Q: An aspartate sits midway along a helix of RaiA, a bacterial ribosome-associated translation inhibitor, at the site this nanobody faces.

The target sequence is: MKVTLTTRHFEPTQALKERIDKKLGRLDKFGRIDHLEIILELDGRIRKAELIAKLRHEVLTAKGEDHNIYNAFLIAYRKLEHQLRNYEERITSHHK

The starting nanobody is: QVQLQESGGGLVQAGGSLRLSCTVSGRTLNIKAMGWFRQAAGKGREFVAAMFPLSGWTYHTDSVKGRFTISKDSAKNTMYLQMNSLKPEDTAVYYCAHGDGYSYSDFYSSVANWGQGTQVTVSS

Predicted starting complex, target first:
């Protein structure tokens, strides 16, 4: 999996980096993502996260917003994780 | 088998600079993290810096933050540690290491292979 990660208007702490890196490891082990784009942004009082996963023939997107940047990321991550499970279920059903 | 070969150690005066190299060979398909540790005489091996290829983020121990920079050249399968503003307390054997962890805490606890070490000596 290739990753492009952009942070806007803040510098992530080492603690935030570690928490995000662990979640990236889980997505890499999924094995279906060719490229993952991550955009983390402070926009006034709102923290925004966007995840864009490019699979072989499909693009999955997920967004999250919260007052805490990791919570915004986690909201987007869980939405993406749900979409990935549905994708895997679709491919597995077609191969049976 | 992953093989790690360090080079670039030596004697340098305080305030000087040195660049360590770690060349990686063998089966590198599943390497997730690479980094540097050091061991001063009579002390345990301590973490210096690591790089995680998924995020591209780096981690440094507090005592070297702002002075040491970890980087890589993917075309040469080589990781570097640029050491600036060297102090006598930086004197140690420096080890290249790799592991299959995705984060600092996973890497720190589960190093898979070590290099042979290269001596760095900083004189006052």
């Amino acid at each position: 999996m290739k990753v492009t990660l952009t942070t806007r208007h803040f510098e992530p702490t080492q603690a935030l980096k570690e928490r995000i890196d662990k979640k990236l490891g889980r997505l890499d082990k999924f094995g279906r993502i060719d490229h993952l784009e991550i955009i983390l942004e402070l926009d006034g009082r709102i923290r925004k996260a966007e995840l864009i996963a490019k699979l072989r023939h499909e693009v999955l997107t997920a967004k999250g917003e919260d007052h805490n940047i990791y919570n915004a990321f986690l909201i987007a991550y869980r939405k993406l994780e749900h979409q990935l499970r549905n994708y895997e279920e679709r491919i597995t059903s077609h191969h049976k | 088998q992953v093989q790690l070969q360090e080079s670039g150690g030596g004697l340098v005066q305080a305030g000087g600079s040195l660049r360590l190299s770690c060349t990686v060979s063998g089966r590198t398909l599943n390497i997730k993290a690479m980094g540097w540790f050091r061991q001063a005489a009579g002390k345990g091996r301590e973490f210096v810096a690591a790089m995680f290829p998924l995020s591209g983020w780096t981690y440094h121990t507090d005592s070297v933050k702002g002075r040491f920079t970890i980087s890589k050249d993917s075309a040469k399968n080589t990781m570097y540690l640029q050491m600036n503003s060297l102090k006598p307390e930086d004197t140690a054997v420096y080890y290249c290491a790799h592991g299959d962890g995705y984060s600092y805490s996973d890497f720190y606890s589960s190093v898979a292979n070590w290099g042979q070490g290269t001596q760095v000596t900083v004189s006052s």

How do they meet?

A: The nanobody's CDR2 and CDR3 loops lie against that aspartate, Asp21, its helix and a neighbouring strand. Numbering runs sequentially along each chain; residues mentioned here below 30 are the target's, the rest the nanobody's. All structures and outcomes are computed, and none has been checked by experiment.

Q: What does serine 105 to phenylalanine do in CDR3?

A: It ranks worse. Ser105 hydrogen-bonds to the target's Glu18, which a phenyl ring cannot do, and the variant has no reliable placement.

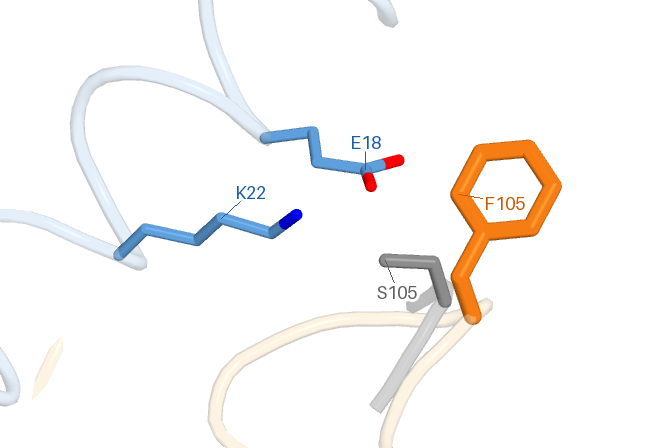
Serine 105 to phenylalanine near Glu18 and Lys22, with the old side chain gray, the new one orange and target residues blue. Here and below, any dashes link polar atoms that lie close in one sampled model; only those that persist from model to model count as bonds in the text.

Q: And tyrosine 59 to proline, in CDR2?

A: The modelled interaction gets weaker. Tyr59 rests against Gln14, Lys17 and Glu18, hydrogen-bonding to the helix backbone and Asp21. Proline lacks both reach and hydroxyl, which probably explains why the complex becomes uncertain.

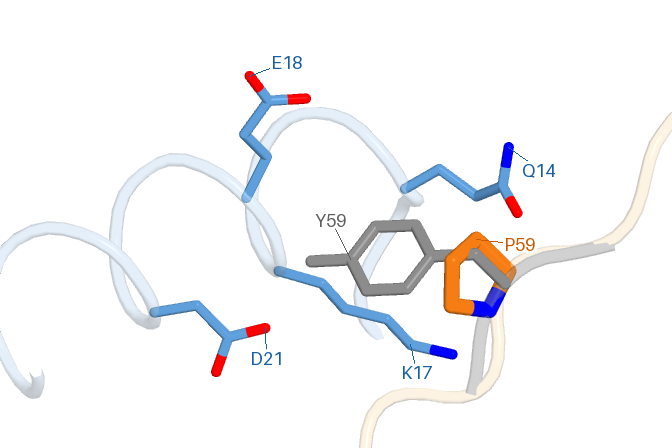
Tyrosine 59 to proline, with Gln14, Lys17, Glu18 and Asp21.

Q: What about asparagine 30 to serine, leucine 54 to histidine and aspartate 106 to glutamate together?

A: This ranks better and becomes the current lead. Leu54 touches Val3, Leu24 and Asp28; in a shifted pose, His54 hydrogen-bonds to Asp28 and, through its backbone, Asp21. Phe52 settles against Lys17, Glu18 and Asp21. Position 30 in CDR1 stays clear of the target, while Glu106 in CDR3 approaches the like-charged Glu18. No single replacement can be credited.

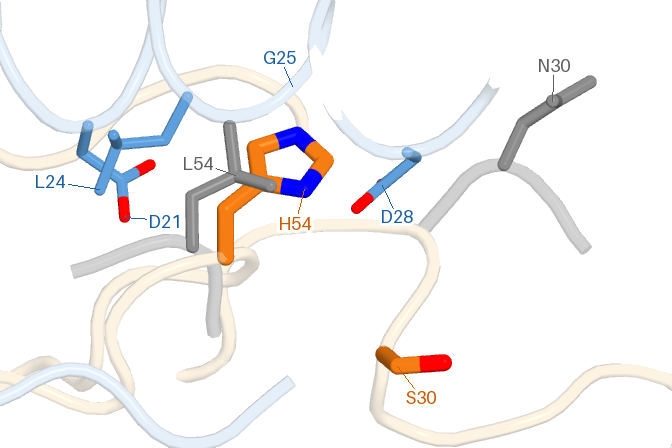
Leucine 54 to histidine and asparagine 30 to serine, with Asp21, Leu24, Gly25 and Asp28.

Q: How do serine 55 to methionine and tyrosine 59 to phenylalanine fare?

A: They rank far worse, with no dependable pose. In the current lead, Ser55 hydrogen-bonds to Asp21 and Tyr59 touches Gln14. Both hydroxyls disappear, so either loss could matter.

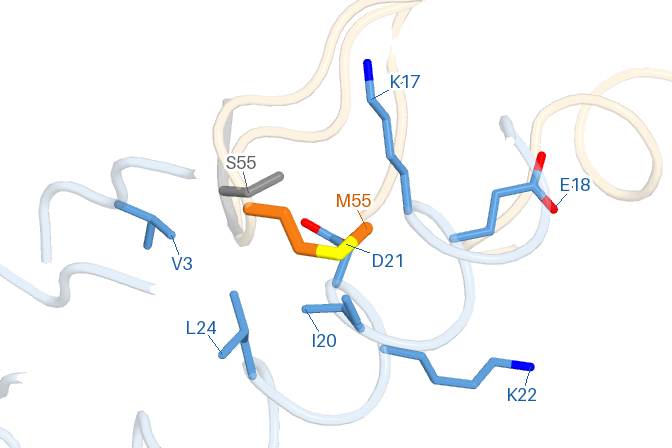
Serine 55 to methionine, with nearby residues including Val3, Asp21 and Leu24.

Q: Alanine 33 to leucine, in CDR1?

A: The modelled interaction weakens sharply. Ala33 has no lasting target contact, so contacts do not explain this; leucine may crowd the nanobody's own loops.

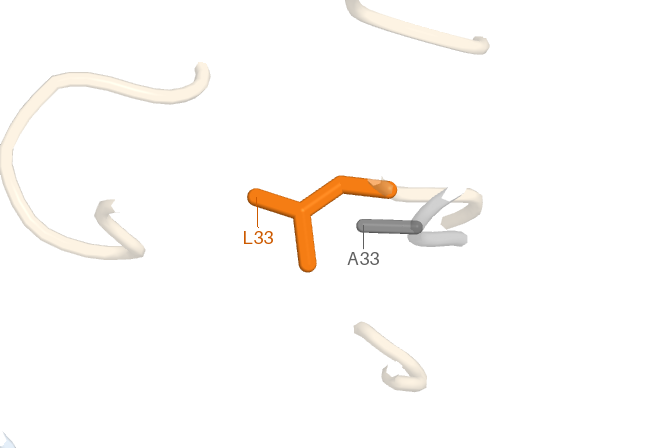
Alanine 33 to leucine, with no target residue near enough to draw.

Q: Proline 53 to serine?

A: That ranks much worse. Pro53 only grazes Asp21, yet the serine variant cannot be placed reliably. Proline's rigidity may hold CDR2 in shape.

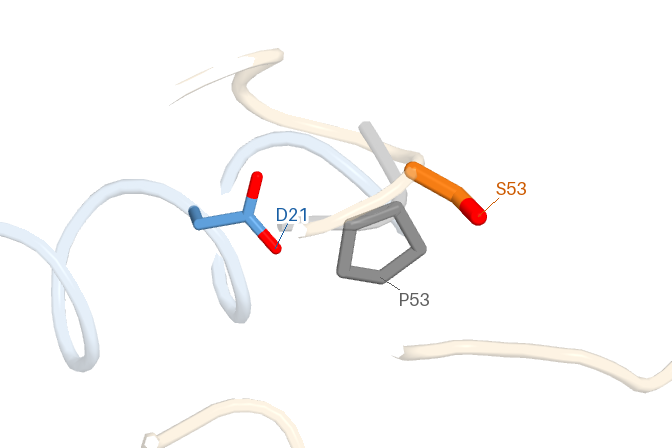
Proline 53 to serine beside Asp21.

Q: What follows from histidine 54 to phenylalanine with tyrosine 102 to histidine?

A: A far weaker modelled interaction, and an uncertain pose. Phenylalanine cannot reproduce His54's side-chain bond to Asp28, and a shorter histidine may miss the bond Tyr102 makes from CDR3 to Asp21.

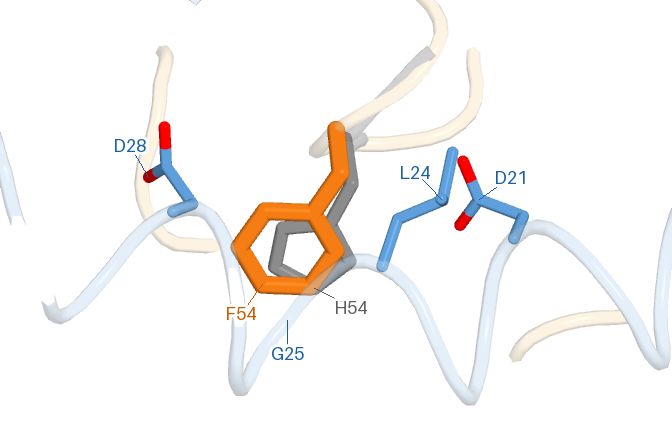
Histidine 54 to phenylalanine, with Asp21, Leu24, Gly25 and Asp28.

Q: Phenylalanine 52 to valine, in CDR2?

A: It ranks far worse. In this pose Phe52 lies across Lys17, Glu18 and Asp21. Valine is probably too small to cover that stretch, and no clear arrangement emerges.

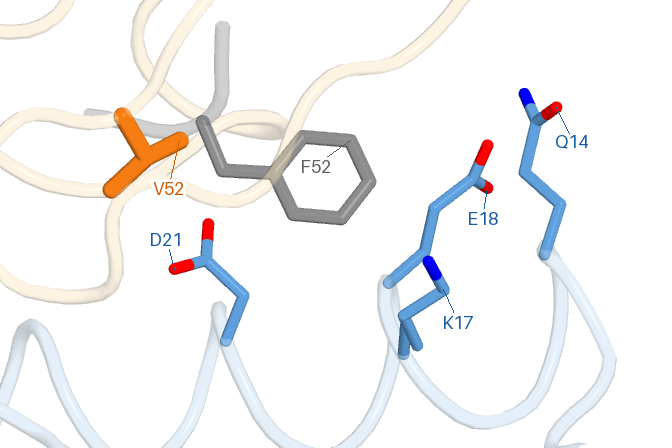
Phenylalanine 52 to valine, with Gln14, Lys17, Glu18 and Asp21.

Q: Histidine 54 to asparagine, plus glutamate 106 to isoleucine?

A: The modelled interaction gets much weaker, leaving the pose unresolved. Isoleucine removes a like charge near Glu18, but asparagine offers less surface than histidine to Leu24 and Gly25. Their effects cannot be separated.

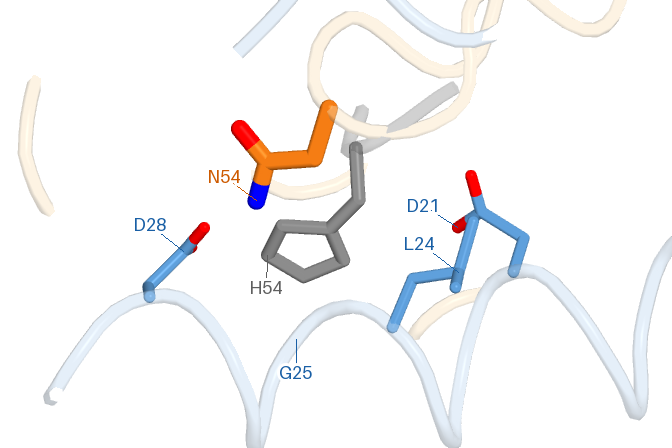
Histidine 54 to asparagine, with Asp21, Leu24, Gly25 and Asp28.

Q: And histidine 54 to leucine with serine 109 to aspartate?

A: The modelled interaction gets stronger, and this becomes the current lead. The restored Leu54 trades histidine's hydrogen bonds for contact with Met1, Val3, Leu24 and Asp28, a largely nonpolar patch that plausibly suits it. The pose shifts: Trp57 regains Pro12, Thr58's backbone bonds to Lys17, and Phe52 leaves Lys17 and Glu18. Asp109 in CDR3 makes no steady contact, and its share is unknown.

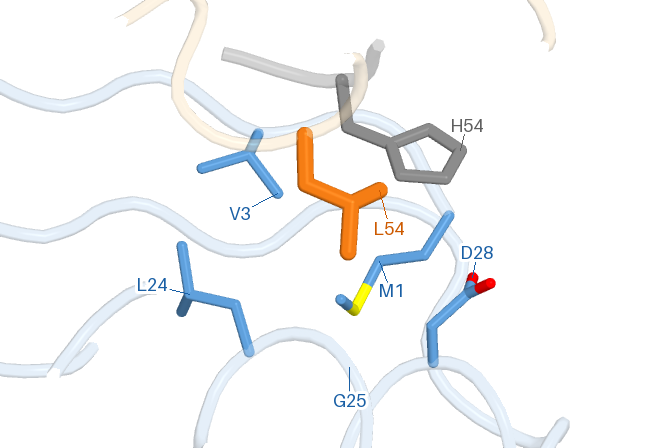
Histidine 54 to leucine, with Met1, Val3, Leu24, Gly25 and Asp28.

Q: What does tyrosine 102 to histidine do alone?

A: It ranks far worse. Tyr102 now lies along Gly25, Asp28 and Lys29 and hydrogen-bonds to Asp28. Histidine keeps only Gly25, and Thr58's bond to Lys17 also goes. Tyrosine's length and hydroxyl seem to matter.

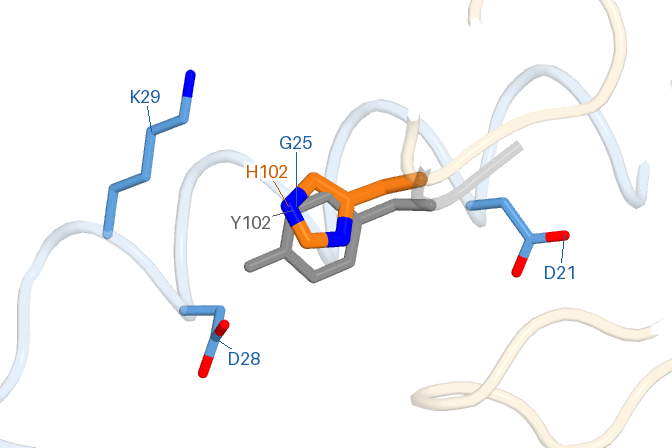
Tyrosine 102 to histidine, with Asp21, Gly25, Asp28 and Lys29.

Q: Tyrosine 102 to phenylalanine, with serine 103 to glutamate?

A: The pair greatly weakens the modelled interaction, and placement becomes unreliable. Phenylalanine cannot hydrogen-bond to Asp28. Ser103 bonds to Glu18 and touches Asp21, so glutamate there would probably meet repulsion.

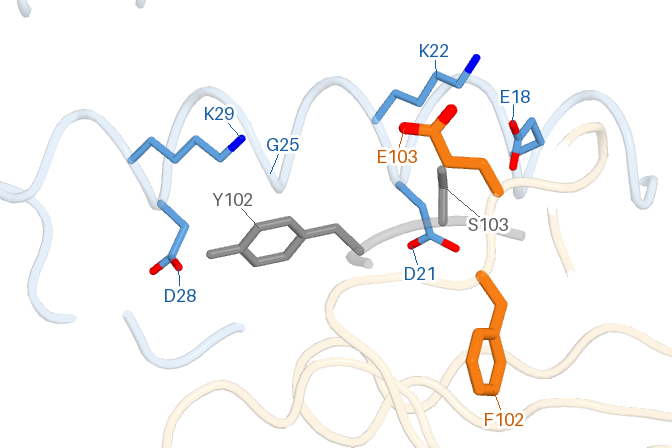
Tyrosine 102 to phenylalanine and serine 103 to glutamate, with residues including Glu18, Asp21 and Asp28.

Q: What does phenylalanine 52 to valine do on the current lead?

A: It ranks far better and takes over as the current lead. Both side chains only brush Asp21, so contacts do not explain the gain. The same replacement ranks far worse in the His54 design, where the ring lies on the helix; here the ring appears dispensable, and valine may let the loops settle better.

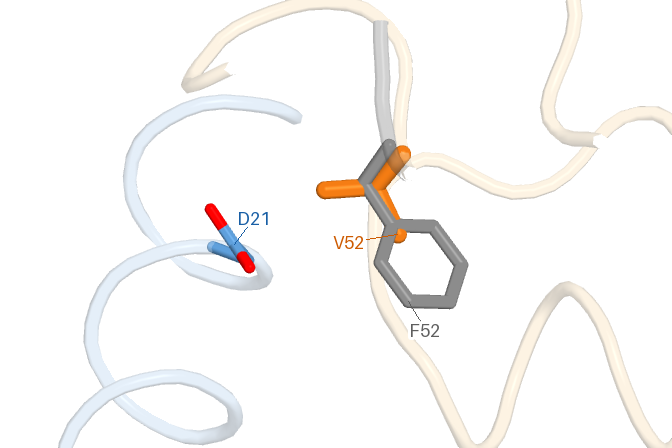
Phenylalanine 52 to valine beside Asp21.

Q: Leucine 54 to tyrosine, serine 55 to tyrosine and tyrosine 59 to histidine?

A: Together they rank much worse, without a trustworthy pose. Bulky rings may overfill the space where Leu54 meets Val3 and Leu24 and Ser55 bonds to Asp21. Histidine may also fall short of Tyr59's hydrogen bonds to the helix.

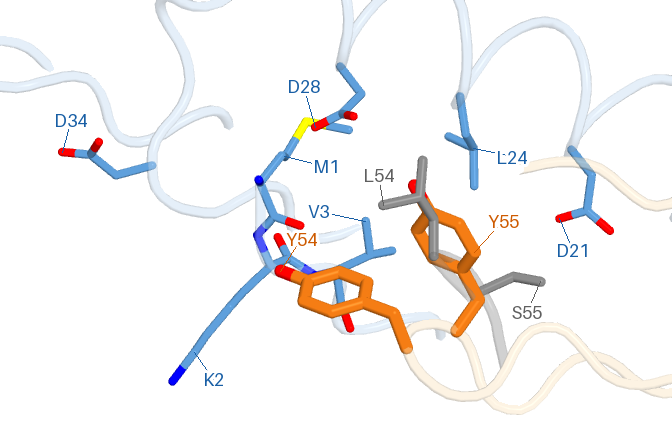
Leucine 54 to tyrosine and serine 55 to tyrosine, with residues including Val3, Asp21, Leu24 and Asp28.

Q: Threonine 58 to lysine and serine 105 to asparagine?

A: The modelled interaction is far weaker, and its geometry uncertain. Thr58's backbone bonds to Lys17, so lysine could bring like charges together. Ser105 holds Glu18 through backbone and side chain, a fit the larger asparagine may disturb.

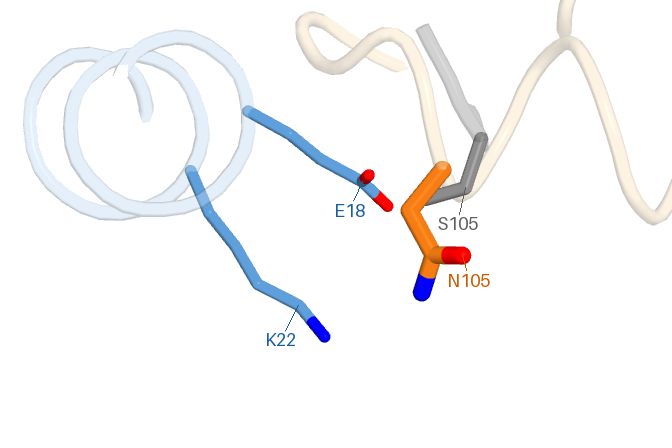
Serine 105 to asparagine, with Glu18 and Lys22.

Q: Serine 103 to alanine with tyrosine 108 to glycine, both in CDR3?

A: This step ranks worse. Ala103 loses serine's bond to Glu18 and only skims Glu18 and Lys22. Tyr102 loses its packing against Asp28, despite small contact gains elsewhere. Position 108 has no steady target contact either way, though glycine could loosen the loop.

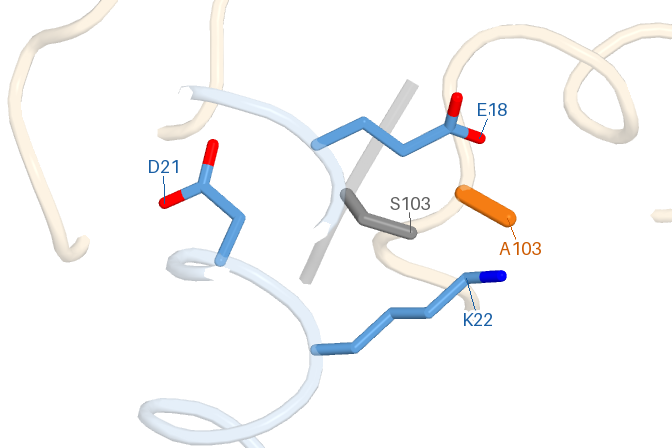
Serine 103 to alanine, with Glu18, Asp21 and Lys22.

Q: Which design comes out best overall?

A: The one carrying asparagine 30 to serine, phenylalanine 52 to valine, aspartate 106 to glutamate and serine 109 to aspartate. It ranks far better than the start, with a confidently predicted interface, although none of these residues is a main contact.

Its sequence is: QVQLQESGGGLVQAGGSLRLSCTVSGRTLSIKAMGWFRQAAGKGREFVAAMVPLSGWTYHTDSVKGRFTISKDSAKNTMYLQMNSLKPEDTAVYYCAHGDGYSYSEFYDSVANWGQGTQVTVSS

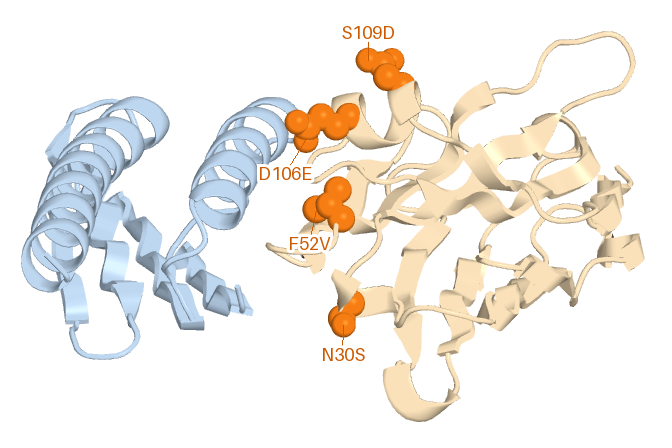
The final complex, with the target pale blue, the nanobody pale orange and side chains differing from the start as orange spheres.

Q: What does this target want from a binder?

A: The predictions favor hydroxyls facing the helix's acidic residues: Ser55 and Tyr59 at Asp21, Ser103 and Ser105 at Glu18, and Tyr102 at Asp28. Nonpolar side chains complete the interface, with Leu54 against Val3 and Leu24, and Trp57 against Leu5, Pro12, Lys17 and Ile20, though Trp57 is never varied. Backbone bonds from Thr58, framework residue His60 and Tyr104 add support.

In this pose, they also favor a compact valine at 52, with Pro53 and Ala33 left in place. They disfavor removing those hydroxyls, enlarging the serines or putting large aromatic rings at 54, although much of that evidence comes from combined replacements.